Designing a minibinder against nitric oxide synthase

How can a small protein grip a surface where oily leucines and phenylalanines lie beside loops rich in polar and charged groups? This site on the target, nitric oxide synthase, poses that problem: covering a nonpolar side chain is generally favorable, but a polar group taken out of water needs a new partner.

Target sequence: MQVSIIYDSVFGNTERIARAIGSAFAPQDVQIIKITAADPAQVSAADLLIVGSPTRGFKATPAINTFLAKIPAQGLKGIKTAAFDTRIAENDISNKLLRFLMKTFGYAAHPIATRLQKKGGTQVSAPEGFYVEDSRGPLKNREPERATEWAKSILSSGKFS

Starting binder, 70 residues: MKKLTKEQVIEAGKKFLEYAKAHKIELAFKTPEEFLKMYKEGKYDAAIEAIKKLAKIFSDKEKKLLFQQQ

A model of the two together, with the target as the first chain:
Amino acid sequence: MQVSIIYDSVFGNTERIARAIGSAFAPQDVQIIKITAADPAQVSAADLLIVGSPTRGFKATPAINTFLAKIPAQGLKGIKTAAFDTRIAENDISNKLLRFLMKTFGYAAHPIATRLQKKGGTQVSAPEGFYVEDSRGPLKNREPERATEWAKSILSSGKFS
Amino acid sequence: MKKLTKEQVIEAGKKFLEYAKAHKIELAFKTPEEFLKMYKEGKYDAAIEAIKKLAKIFSDKEKKLLFQQQ
């Protein structure tokens, strides 16, 4: 089984989550690919494609969005998909309007998952978010461990290959 | 972007108008129904433009949470 994890990261938090996710798939063939090195052809080589991004203005980074747009129609047919993001917890936001906006417009992982599905992918897990303490991090306590556990749950589900 | 239900869009429009009125900020719409029409015309940008106009009420830290995340 081949697992590809494609991510963008601005301050390193999403990268740490991507690496924690990758650690769950050993001894599987795992490629952890920063968005700047990502190639749409690599999606066709994977049995499981995981895409992650920090949340910026309720969506993924421009680089992740551009990469997803370049995937051909049906380019993910036969490929299992999952999506994640890094985010601020809503309960950490004291401003009522800002908290309402985050609840209403959401985070990067859901649009990523939707776009993977529209390109023919079979979603095998609900989109997941991993928490940072502040806009630049650090990650909240034990979020890398929670990411590893999330990835193990995907592997054990038997919904892939 | 998360796709919103009609009810969610109306509620967002109400919130935008409530805060805009309280802070004397002009929006491109005057009723939640006008916001719904703008949103349905394929313009998630209507929501983003309203948020940008209301961003004046956020602190610098809150703006970073909204627009510059990890």

All structures here are computed, and each change in binding reflects a model's assessment of the interface, not a measurement. Each mutant makes one replacement in the reference, meaning the best binder so far, and is compared with it.

1. What happens when E62F puts an aromatic ring in the binder's fourth helix? Predicted binding is greatly reduced. The glutamate hydrogen-bonds to target N95 and rests against target N95 and L98. The mutant cannot be placed reliably, so its contacts are unknown, though losing a polar partner is a plausible cause.

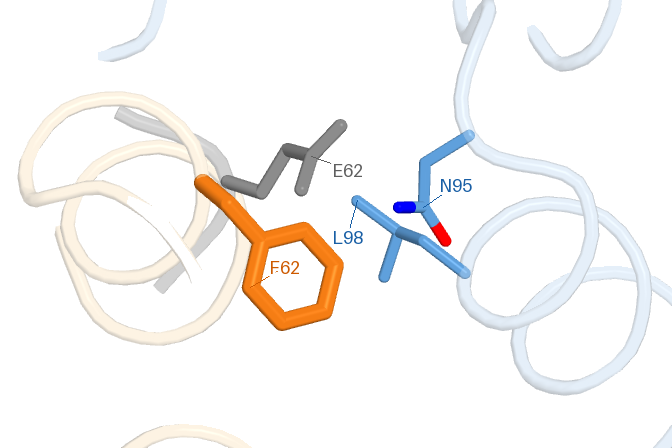
E62F beside target N95 and L98, with the old side chain gray, the new one orange and target residues blue. In every panel, a dashed line is a polar contact in that particular model; only those that persist from model to model count as bonds in the text.

2. How does a charge reversal, K15E in the first helix, fare? It is predicted to be harmful. Both lysine and glutamate lie against target F100, so the contacts do not explain the loss. A shorter, negatively charged side chain may be a poorer neighbor for that ring.

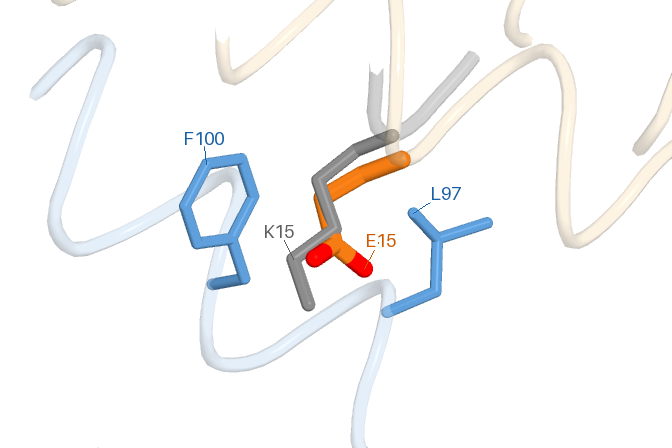
K15E with target L97 and F100.

3. Does shortening the binder's last side chain with Q70T matter? Predicted binding is unchanged, and the reference stays. Glutamine touches target N13, T86, V132 and S135, with a backbone hydrogen bond to the last of these. Threonine instead hydrogen-bonds to target N13, T55 and T86, so one polar arrangement seems to substitute for another.

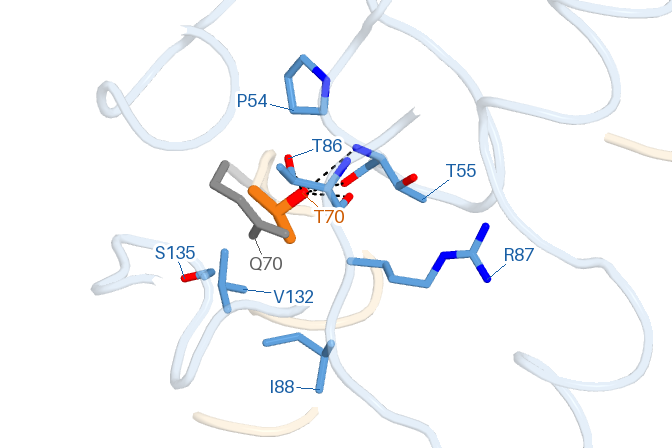
Q70T among target P54, T55, T86, R87, I88, V132 and S135.

4. What does F58Y do by adding a hydroxyl in the loop before the fourth helix? It is predicted to be harmless, but brings no gain and is not kept. The phenylalanine meets target N95, L97 and L101, whereas tyrosine meets target L98, which binder L65 stops touching. The contacts appear to shift at little net cost.

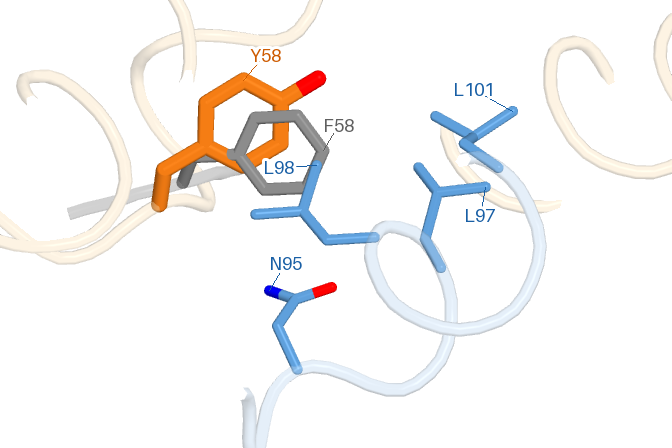
Binder F58Y with target N95, L97, L98 and L101.

5. And removing a hydroxyl, with Y44F in the third helix? Predicted binding stays about the same. Either ring sits against target F105, suggesting that the hydroxyl is dispensable here. Binder L65 and L66 lose contact with target L98 and F58, respectively, without evident penalty.

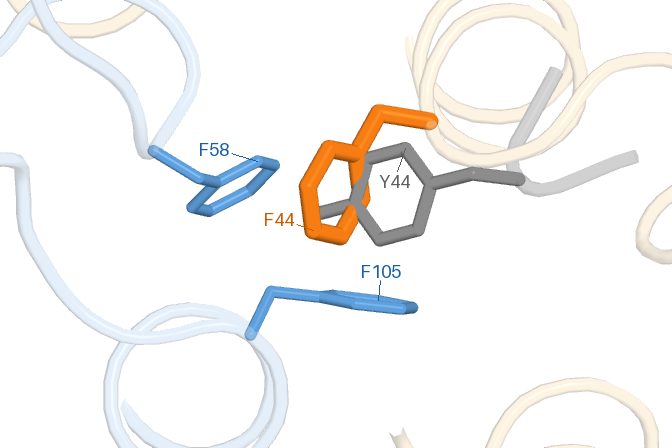
Y44F near target F58 and F105.

6. What comes of enlarging a first-helix side chain with A12V? Predicted binding is improved, and this mutant becomes the reference. Like alanine, valine touches target F100 and F105, and its two extra carbons probably fill the space beside those rings more completely. Elsewhere, the backbone of binder I57 gains a hydrogen bond to target N95, while binder Q70 leaves target V132.

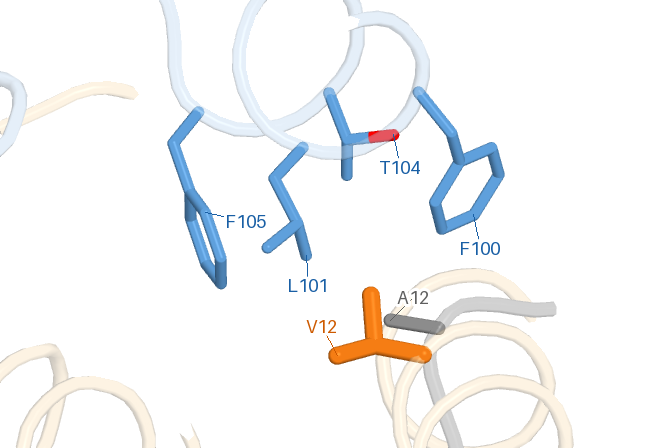
A12V with target F100, L101, T104 and F105.

7. What if E62N puts a shorter, neutral polar group in the fourth helix? The replacement is predicted to be harmful. In this reference, glutamate hydrogen-bonds to the backbone of target N95. Asparagine bonds to target S94 instead, while still touching target L98. The bond from binder I57 to target N95 also disappears, so glutamate's reach or charge may help organize this patch.

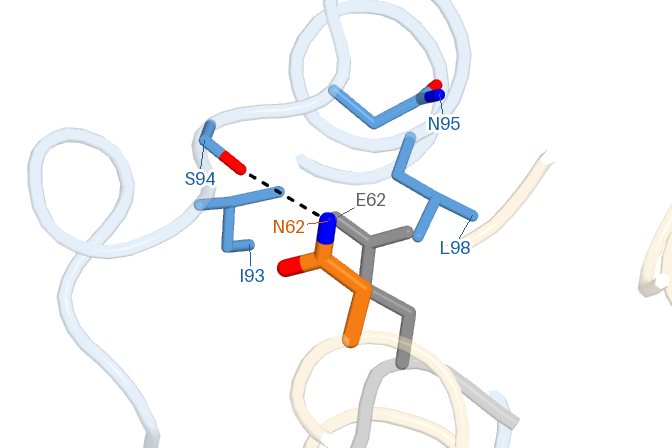
E62N beside target I93, S94, N95 and L98.

8. How does the first helix respond to the aromatic replacement K15Y? Predicted binding is reduced. Tyrosine keeps lysine's contact with target F100 and adds target L97, but binder Y39 loses target F105. The bulky ring may disturb the surrounding fit, and an added contact need not be a benefit.

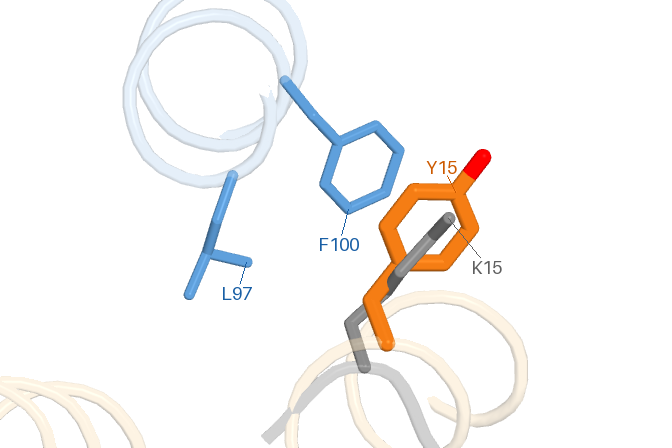
K15Y alongside target L97 and F100.

9. What about a ring at the end of the chain, Q70F? Predicted binding is unchanged. Glutamine touches target T55 and S135 in the current reference, while phenylalanine leans on target R56. Together with the threonine result, this suggests a terminus that can settle in several comparable ways.

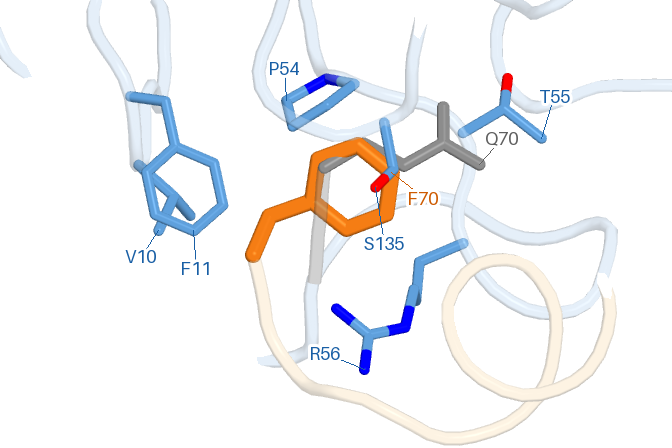
Q70F with target V10, F11, P54, T55, R56 and S135, the previous binder superimposed on the new pose.

10. Where does K15L, a branched nonpolar replacement, lead? It reduces predicted binding. Leucine touches target F100 as lysine does, and binder E62 even gains contacts with target I93 and S94. These contacts leave the decline unexplained, although leucine's branched shape may fit less well.

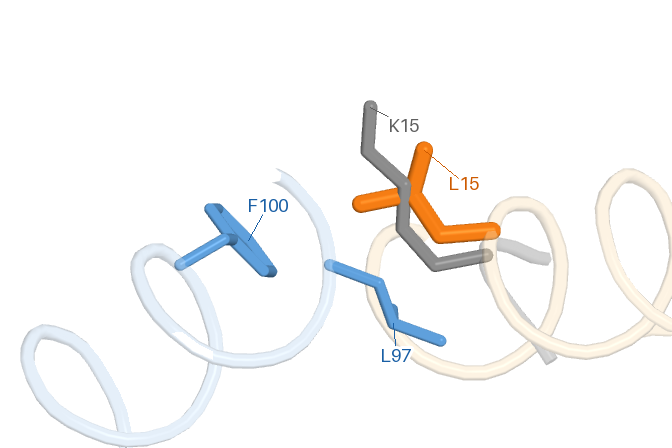
K15L next to target L97 and F100.

11. Does M1W, at the binder's other end, make a difference? It is predicted to be harmless but no help, so methionine stays. Methionine only grazes target K59 and P111. Tryptophan lies against target F58, K59 and F105 and forms a backbone hydrogen bond with the first. The cost of ordering a loose terminus may offset these additions.

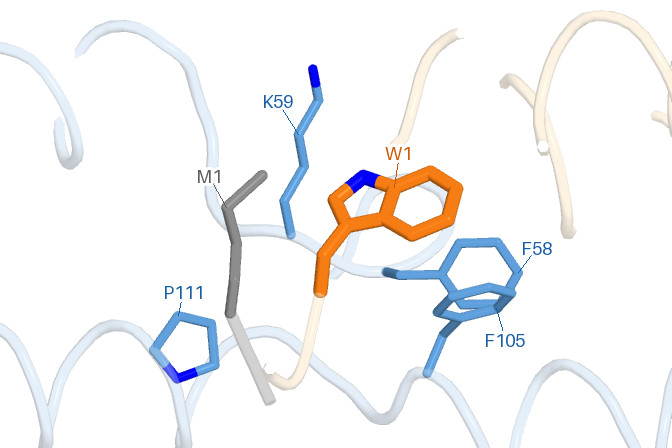
M1W with target F58, K59, F105 and P111.

12. How does K15M, with its unbranched, neutral side chain, compare? Predicted binding is unchanged, and lysine is retained. Methionine keeps the contact with target F100 and also reaches target L97. Since glutamate, tyrosine and leucine all fare worse, the position seems to suit a long, slender, flexible side chain, with positive charge optional.

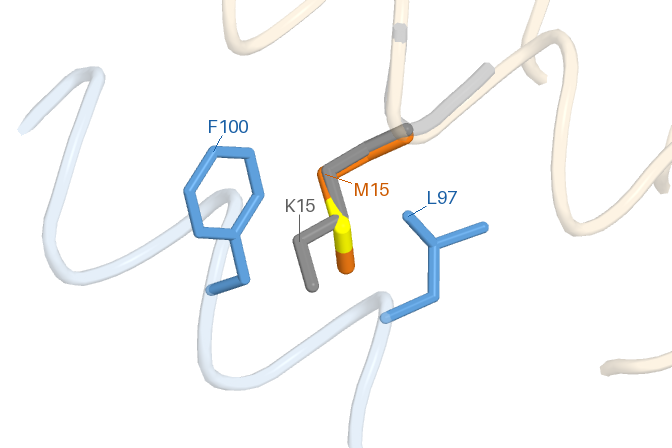
K15M near target L97 and F100.

13. What follows when E11W places a large ring in the first helix? Predicted binding falls sharply. Glutamate rests against target F100, but the mutant has no dependable modelled position from which to read contacts. Tryptophan may simply be too bulky, even with an aromatic neighbor on the target.

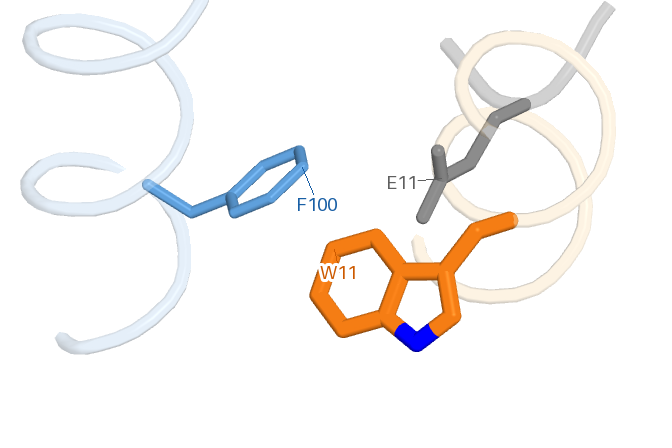
E11W beside target F100.

14. What does Q69Y do in the binder's tail? It is predicted to be helpful and joins A12V in the reference. Glutamine touches target V10 and R56. Tyrosine keeps both, adds target P54 and T61, and hydrogen-bonds to target R56, so a ring with a polar tip appears to suit this mixed surface. Binder K61 may contribute too, gaining contact with target I88, a salt bridge to target D92 and a hydrogen bond to the backbone of target E133.

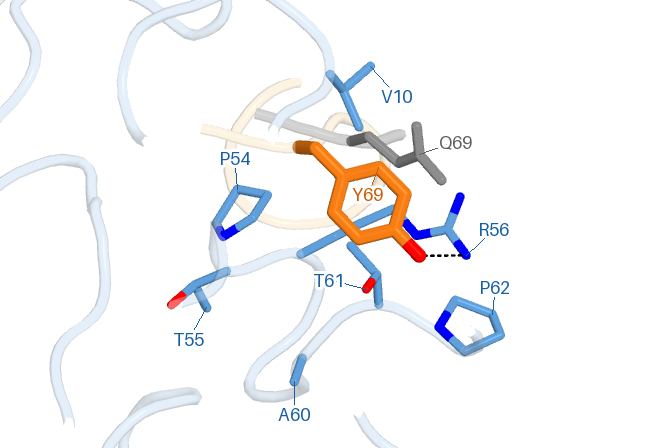
Q69Y among target V10, P54, T55, R56, A60, T61 and P62.

15. Does exchanging one positive group for another, K64R in the fourth helix, have any effect? Predicted binding is improved, and the replacement is carried forward. Both side chains touch target D134 and form a salt bridge with it. Arginine's broad, flat guanidinium group may pair better with the carboxylate, though the contacts do not establish this. Nearby, binder L65 gains target L98, while binder E62 and Q68 lose contacts with target S94 and S135, respectively.

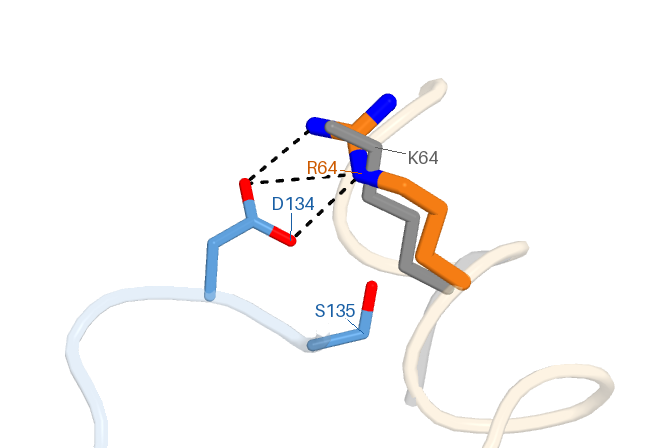
K64R with target D134 and S135.

16. What happens when L4S puts a small polar residue in the opening loop? It is predicted to be very harmful. Leucine lies against target T104 and F105, whereas serine finds no lasting partner. Binder M1 also loses its hold on target F58 and F105, suggesting that leucine anchors this whole segment. New contacts from binder V12 and Y44 evidently do not compensate.

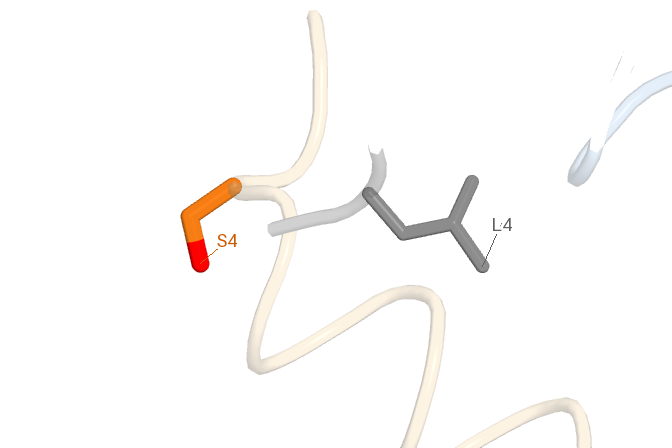
L4S, with the previous binder superimposed on the new pose.

17. How does the nonpolar replacement E62I fare in the fourth helix? Predicted binding is greatly reduced. Isoleucine preserves glutamate's contacts with target I93 and L98, but its side chain cannot hydrogen-bond to the backbone of target N95. Binder I57 loses its bond to that residue too, and binder M1 leaves target F58. Nonpolar contact alone seems insufficient here.

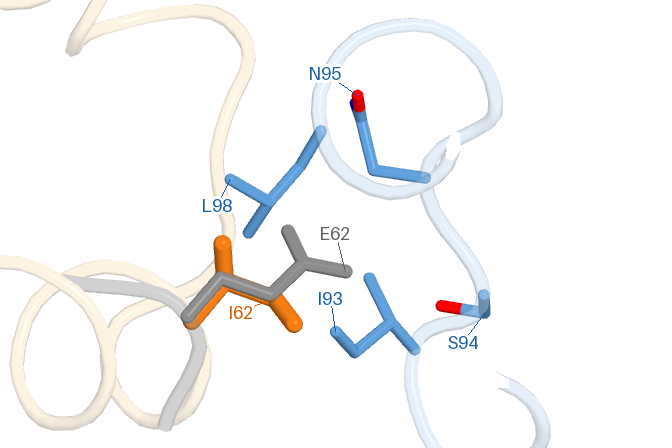
E62I with target I93, S94, N95 and L98.

The best design combines A12V, K64R and Q69Y. Its interface is modelled with confidence, and its predicted binding is greatly improved over the start.

Final sequence: MKKLTKEQVIEVGKKFLEYAKAHKIELAFKTPEEFLKMYKEGKYDAAIEAIKKLAKIFSDKEKRLLFQYQ

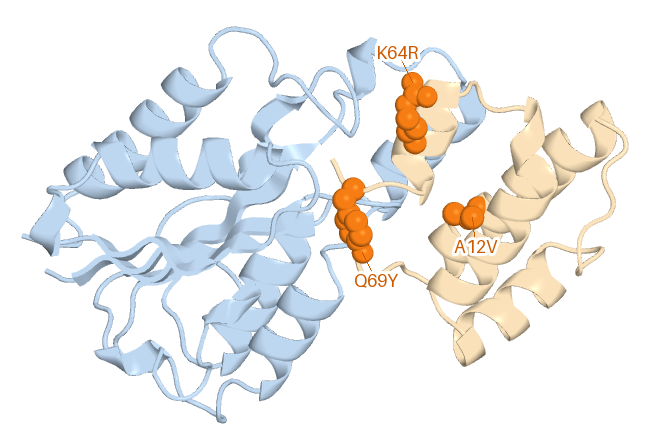
The final complex, with the target pale blue, the binder pale orange and the side chains that differ from the start as orange spheres.

What, then, does this target want from a binder? The predictions favor nonpolar cover for its helical patch of L97, L98, F100, L101 and F105. Binder L4 and V12 have the clearest support, with binder F16, Y19, I51, F58, L65 and L66 adding to the modelled cover. Beside target F100, they favor a long, unbranched lysine or methionine at binder position 15, and glutamate over tryptophan at 11.

Along the target's loops, the predictions favor specific polar partners: binder E62 for the backbone of target N95, binder R64 for target D134, and binder Y69 for the surface around target R56. Binder positions 1, 44, 58 and 70 tolerate the replacements tried, without predicted gain. The choices to avoid are serine at binder position 4, tryptophan at 11, glutamate, leucine or tyrosine at 15, and giving up glutamate at 62, especially for a nonpolar side chain.